User: What surface does this nanobody cover? The target is an antitoxin Xre/MbcA/ParS-like toxin-binding domain-containing protein from Pseudomonadota.

Target sequence: MQKMNLEDRIALTRAVVGLLDSWGVGAAGQIALLALPAGTRPGAVRQFRQNTAFPESEQVMERIEHLIGIADALRTSYPRNAHMGNIWMNRTNHRFDDRTPLAAMLEDGLGGIIAVRTHLDCAYDWYISGSDGASR

Starting nanobody: QVQLQESGGGLVQPGGSLRLSCAASGSISGAFFVGWYRQDPGKGRELVALIIRPFLISYAGSVKGRFTISRDNAKNTVYLEMSSLKPEDTAVYYCNAQIRKPSGSYESFWGQGTQVTVSS

Folding the sequences together gives this model.
């Protein structure tokens, strides 16, 4: 069984930080969304952006996979407007108790991240499979 | 199994350009990583450029701004557009795809490599 080598981990880390930067997530929010170890300081995010890998953790990898899934769903839903992910993440949404999707993720942890991803996947399926105007 | 085949290498003068192609025999659209690595004789392979599923891209600092990785899922092919080539870019370039298994481990597929030589 192969583990991800350090160079690939650094590349993944930089890409994930860049994604969260694009959603407007500050250092403390990134630490929380990624479930980085207790004691991780905001200054570590600058190092992650440069050339330092996240700690090896199945919990962090689970968070990364869901966050990438959210990014993919947003890109699929808004393929011609790269900024729609940021706008959508920061607009209040009835499905998240009139919080922004970002606030839901930060406040509800993994459950919030999964809820946002599930909403985007479900909304896309409805749009593709049956939407003609106002129907579902 | 996925089989990868690189092409497009060759001899080029400093400042020149090359386009590398990596054709896959099986689908790589589901691979977690698809990328290019390079290796000097007697050294380990180093990452050049990486696509992280499905669209996130990361470059080695030494090539950022000069190289562009892309893929065409319909042709099942990955590209590396290289410009402003320098003698230190001389290496064998390898295409790689890594598929994440449910266990959390990765299955890795490598091409045979294509030589890029930058020399005046």
């Amino acid at each position: 069984m192969q583990k991800m080598n350090l160079e690939d981990r650094i590349a993944l880390t930089r890409a994930v930080v860049g994604l969260l930067d694009s959603w407007g997530v500050g250092a403390a929010g990134q630490i929380a969304l990624l479930a980085l170890p207790a004691g991780t300081r905001p200054g570590a995010v600058r190092q992650f952006r440069q050339n330092t890998a996240f700690p090896e953790s199945e919990q962090v990898m689970e968070r990364i996979e869901h966050l990438i899934g959210i990014a993919d769903a947003l890109r699929t839903s808004y393929p011609r407007n790269a900024h729609m992910g940021n706008i959508w993440m920061n607009r209040t949404n009835h499905r998240f108790d009139d919080r922004t999707p970002l606030a839901a993720m930060l406040e509800d942890g993994l459950g919030g991240i999964i809820a946002v991803r599930t909403h985007l996947d479900c909304a896309y399926d409805w749009y593709i499979s049956g939407s003609d105007g106002a129907s579902r | 199994q996925v089989q990868l085949q690189e092409s497009g290498g060759g001899l080029v003068q400093p400042g020149g350009s090359l386009r590398l192609s990596c054709a896959a025999s099986g689908s790589i659209s589901g691979a977690f990583f698809v990328g290019w690595y390079r290796q000097d004789p007697g050294k380990g392979r180093e990452l050049v450029a990486l696509i992280i599923r499905p669209f996130l891209i990361s470059y080695a600092g030494s090539v950022k701004g000069r190289f562009t990785i892309s893929r065409d899922n319909a042709k099942n092919t990955v590209y590396l557009e290289m410009s402003s080539l320098k003698p230190e870019d001389t290496a064998v370039y390898y295409c790689n795809a890594q598929i994440r298994k449910p266990s959390g481990s990765y299955e890795s597929f490598w091409g045979q490599g294509t030589q890029v030589t930058v020399s005046s």

Advisor: It covers the target's N-terminal loop and two helical stretches, where nonpolar M4, L12, A15 and I68 lie among charged D8, R14, E65 and D72. Numbering runs sequentially along each chain, without an antibody scheme. All structures and binding changes here are computed, not measured.

User: What does the binder mutation L56F do in the first round?

Advisor: Predicted affinity decreases sharply. L56 in CDR2 rests against target A15, and with phenylalanine the binder cannot be placed reliably. The ring may be too bulky there.

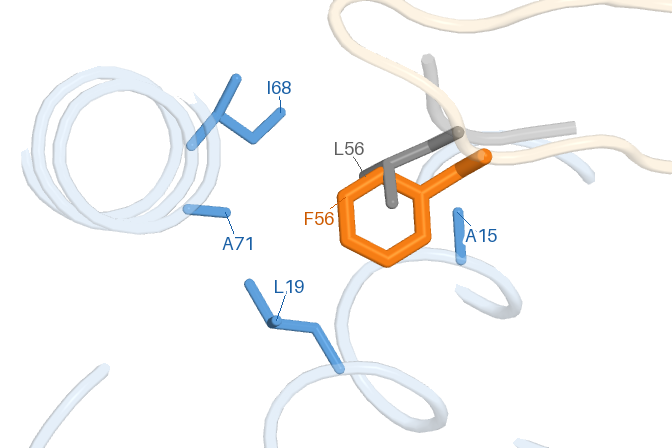
L56F, with the old side chain gray, the new one orange, and target A15, L19, I68 and A71 blue. Each close-up shows one of several predicted models, with close polar atoms joined by dashes; some don't hold up in repeat predictions, and the text doesn't count them.

User: And I52L, also in CDR2?

Advisor: It ranks far worse. I52 touches target L12, while the leucine variant has no dependable pose. The two side chains are the same size, so shape probably matters.

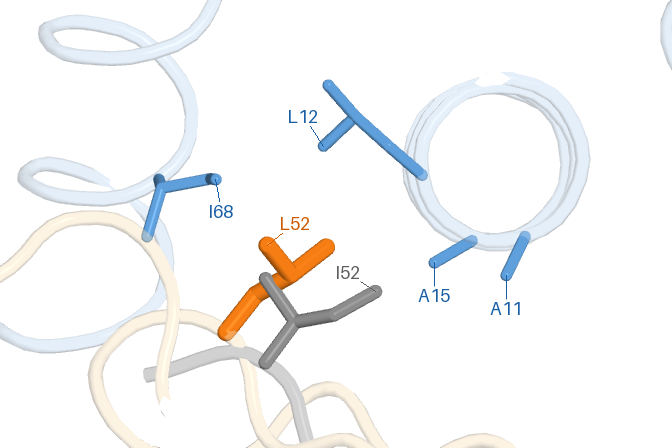
I52L beside target A11, L12, A15 and I68.

User: What about F33Y in CDR1?

Advisor: Computed binding goes down steeply. F33 lies against target M4 and L12, and adding a hydroxyl leaves the docking uncertain. A polar group may be costly to bury on this greasy patch.

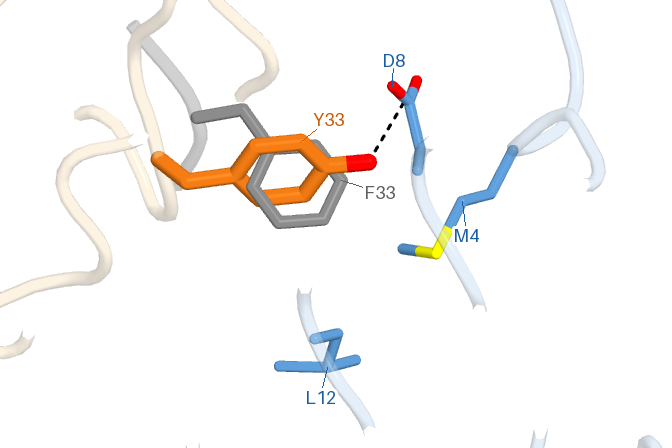
F33Y with target M4, D8 and L12.

User: How does F33Q compare?

Advisor: It too is predicted to weaken binding greatly. No convincing complex forms once an amide replaces the ring on target M4 and L12, again suggesting a need for nonpolar bulk.

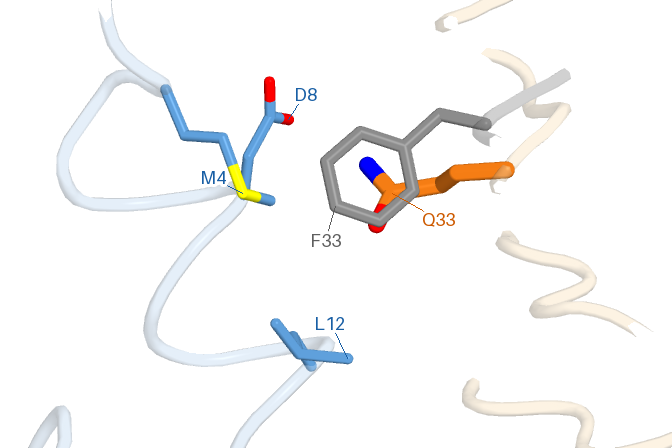
F33Q near target M4, D8 and L12.

User: What happens with Y106F in CDR3?

Advisor: Predicted affinity increases, making this the parent, the design that later mutations build on. Both residues form a backbone-to-backbone hydrogen bond with target Q2 and lean on M4, so the contacts don't explain the gain.

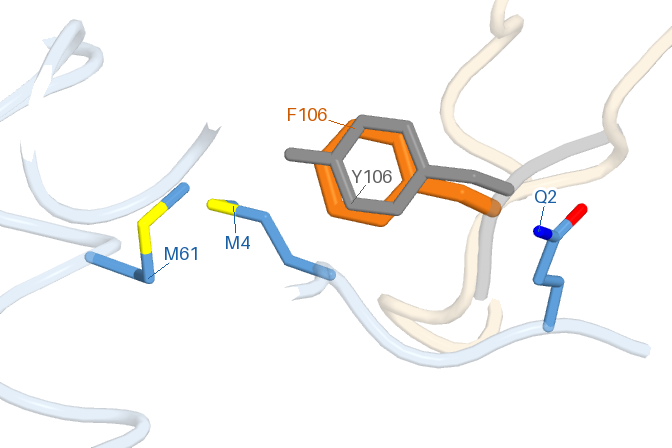
Y106F among target Q2, M4 and M61.

User: And F32Y in CDR1?

Advisor: It ranks worse than the parent. F32 sits against target L12, whereas tyrosine only grazes M61 and E65. The hydroxyl may draw the ring away from its nonpolar partner.

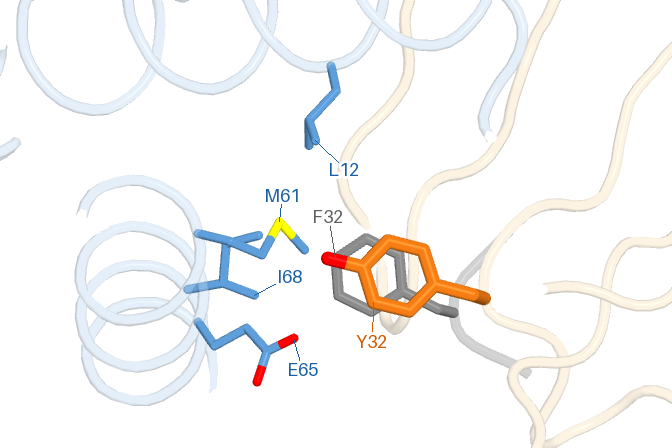
F32Y with target L12, M61, E65 and I68.

User: What about F32N together with S58Q in CDR2?

Advisor: The pair is expected to reduce affinity greatly. In the parent, F32 touches target L12, while S58 touches A11 and hydrogen bonds to R14. The double mutant has no trustworthy placement, and neither mutation can be blamed alone.

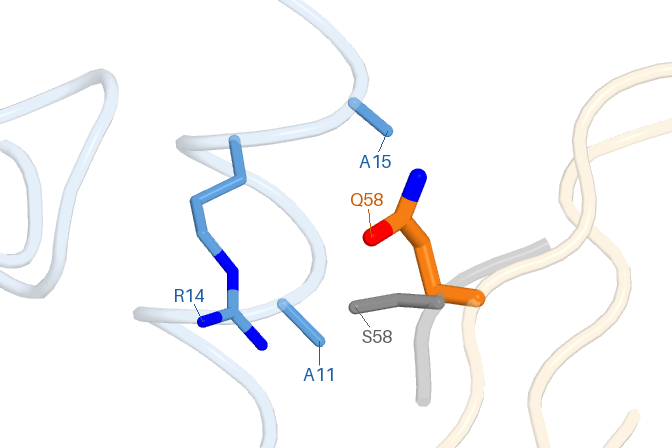
S58Q beside target A11, R14 and A15.

User: How does I52W fare?

Advisor: Computed binding goes down. Tryptophan keeps target L12 and reaches I64 and I68, and binder R53 gains a salt bridge to target D72. However, binder P54 leaves D72, and binder Y59 loses a backbone hydrogen bond to target R14. The large ring seems to shift CDR2 at a net cost.

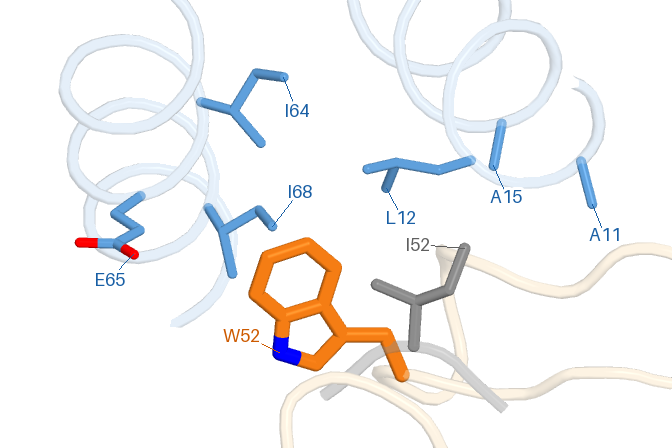
I52W among target L12, I64, I68 and their neighbours.

User: What does S105L do in CDR3?

Advisor: It is predicted to strengthen binding and joins the parent. Serine meets only target M1, but leucine lies along M1, Q2 and K3, and binder K101 now reaches M1 too. The longer nonpolar side chain probably holds the target's N-terminus more snugly.

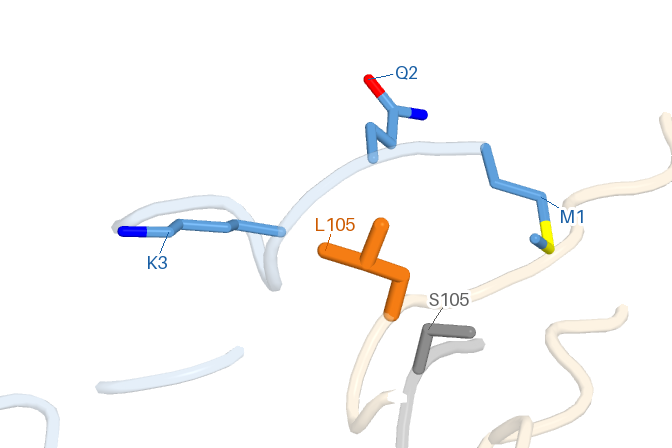
S105L with target M1, Q2 and K3.

User: And F33V with L105Y?

Advisor: That round ranks far worse. F33 contacts target M4, D8 and L12, of which valine keeps only M4. Y105 retains leucine's partners, and binder S103 gains a backbone hydrogen bond to target K3. Lost packing at 33 is a plausible cause, though the mutations aren't separated.

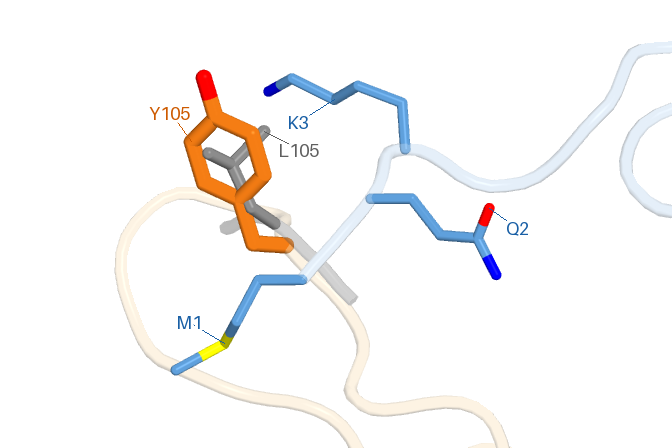
L105Y beside target M1, Q2 and K3.

User: What if F32Y comes with L50I in CDR2?

Advisor: Predicted affinity is about unchanged, and the parent stays. Y32 gives up target L12 and M61 but hydrogen bonds to E65, while residue 50 only brushes D8 and A11 either way. Some other contacts disappear, including binder F33's with target L12. The new bond may offset these losses, but both L50I and S105L distinguish this from the earlier F32Y round.

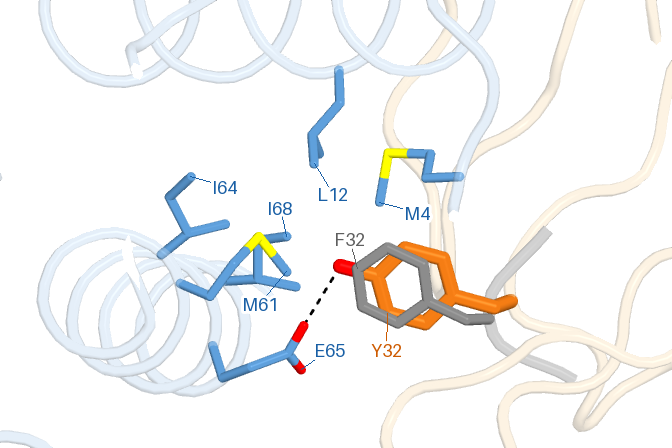
F32Y amid target residues including L12, M61 and E65.

User: What about F55H plus S58D, both in CDR2?

Advisor: Computed binding goes up, and both are carried forward. D58 keeps serine's contact with target A11 and adds a salt bridge to R14. H55 stays against target A71 and R75 but drops phenylalanine's contact with D72. Charge pairing and a more polar ring could each suit this charged surface, and neither is tested alone.

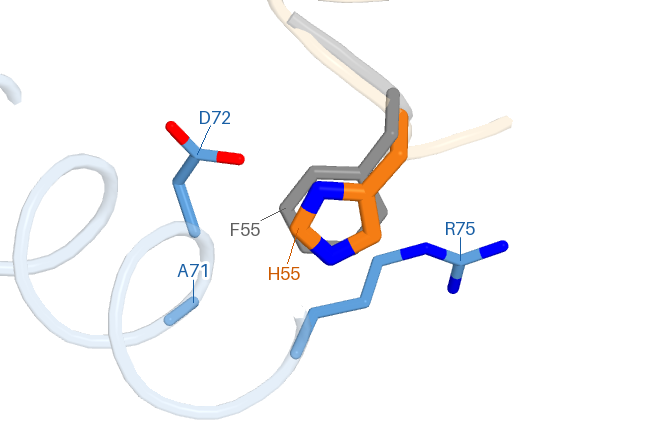
F55H with target A71, D72 and R75.

User: How does D58Y do?

Advisor: Predicted affinity decreases markedly. Tyrosine still touches target A11 and R14, but a hydrogen bond replaces the salt bridge. Binder H55 also gains a hydrogen bond to target D72. Lost charge or an awkward fit of the longer side chain might be responsible.

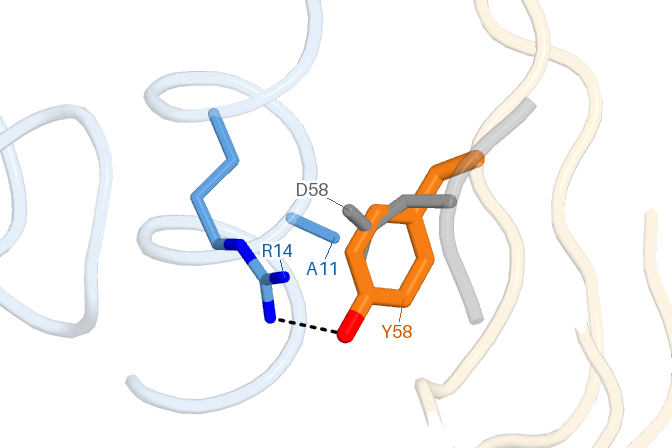
D58Y beside target A11 and R14.

User: And L105V?

Advisor: It is expected to reduce affinity substantially. Leucine spans target M1, Q2 and K3, whereas valine touches just M1, apparently too short to follow the loop.

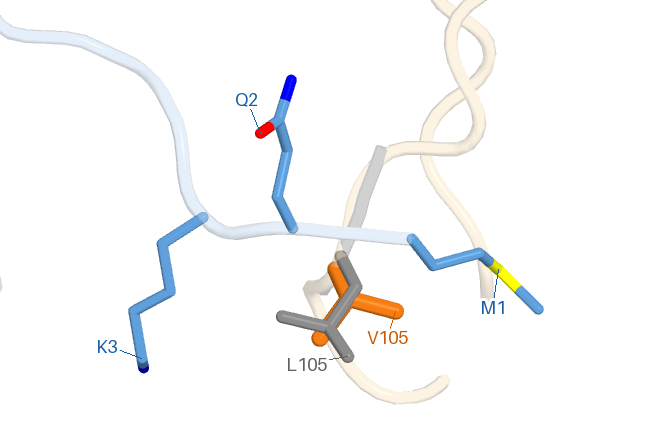
L105V near target M1, Q2 and K3.

User: What does P54Q do in CDR2?

Advisor: It ranks better and becomes the parent. Glutamine keeps proline's contact with target D72 and adds a backbone hydrogen bond to it. Binder H55 gains one as well, and binder L56 reaches target V16. Proline lacks a backbone NH and restricts loop shape, so replacing it probably lets the backbone engage the carboxylate.

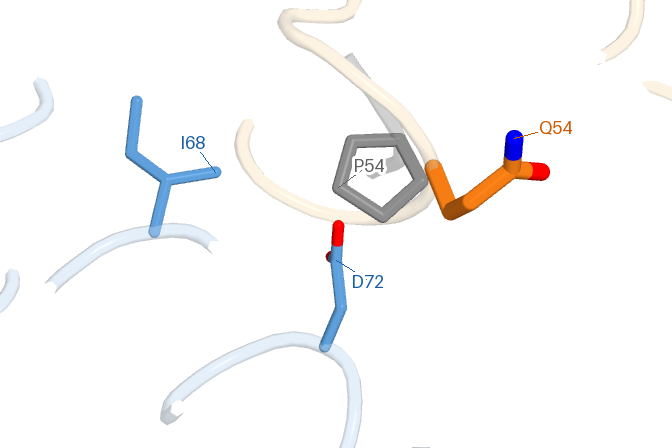
P54Q with target I68 and D72.

User: What about D58F?

Advisor: Computed binding holds roughly level, so D58 stays. Phenylalanine touches target A11 and R14 without the salt bridge, and binder L56 loses target V16. The charge thus looks dispensable in this parent. Tyrosine's earlier penalty may instead reflect its hydroxyl, or the proline then at 54.

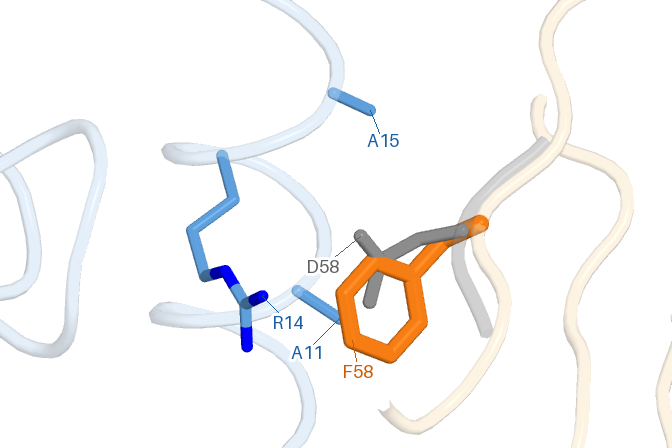
D58F beside target A11, R14 and A15.

User: Which design ranks best overall?

Advisor: The one carrying P54Q, F55H, S58D, S105L and Y106F. It ranks far better than the start, and its interface is predicted with confidence.

Final sequence: QVQLQESGGGLVQPGGSLRLSCAASGSISGAFFVGWYRQDPGKGRELVALIIRQHLIDYAGSVKGRFTISRDNAKNTVYLEMSSLKPEDTAVYYCNAQIRKPSGLFESFWGQGTQVTVSS

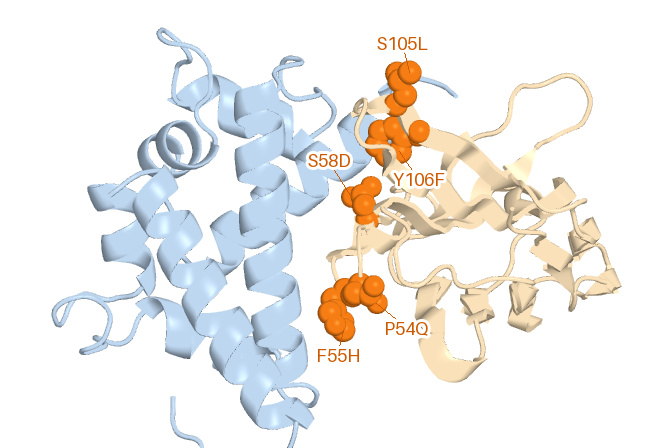
The final complex, with the target pale blue, the binder pale orange and side chains that differ from the start as orange spheres.

User: What does this target want from a binder?

Advisor: The predictions favor a closely fitted nonpolar core, with binder F32, F33 and I52 around target L12, and binder L56 against target A15, V16 and I68. Along the target's N-terminal loop, they favor leucine's reach at binder position 105 and phenylalanine over tyrosine at 106.

Around that core, they favor polar partners: backbone hydrogen bonds from binder Q54 and H55 to target D72, and binder D58 beside target R14, although phenylalanine ranks similarly there. In the model, binder Y37 and Q98 also hydrogen bond to target D8, and binder R53 and R100 pair with target E65, but no round tests those positions.

The predictions argue against polar or smaller residues at binder position 33, leucine or tryptophan at 52, phenylalanine at 56, tyrosine at 58 and valine at 105. Tyrosine at 32 is neutral at best.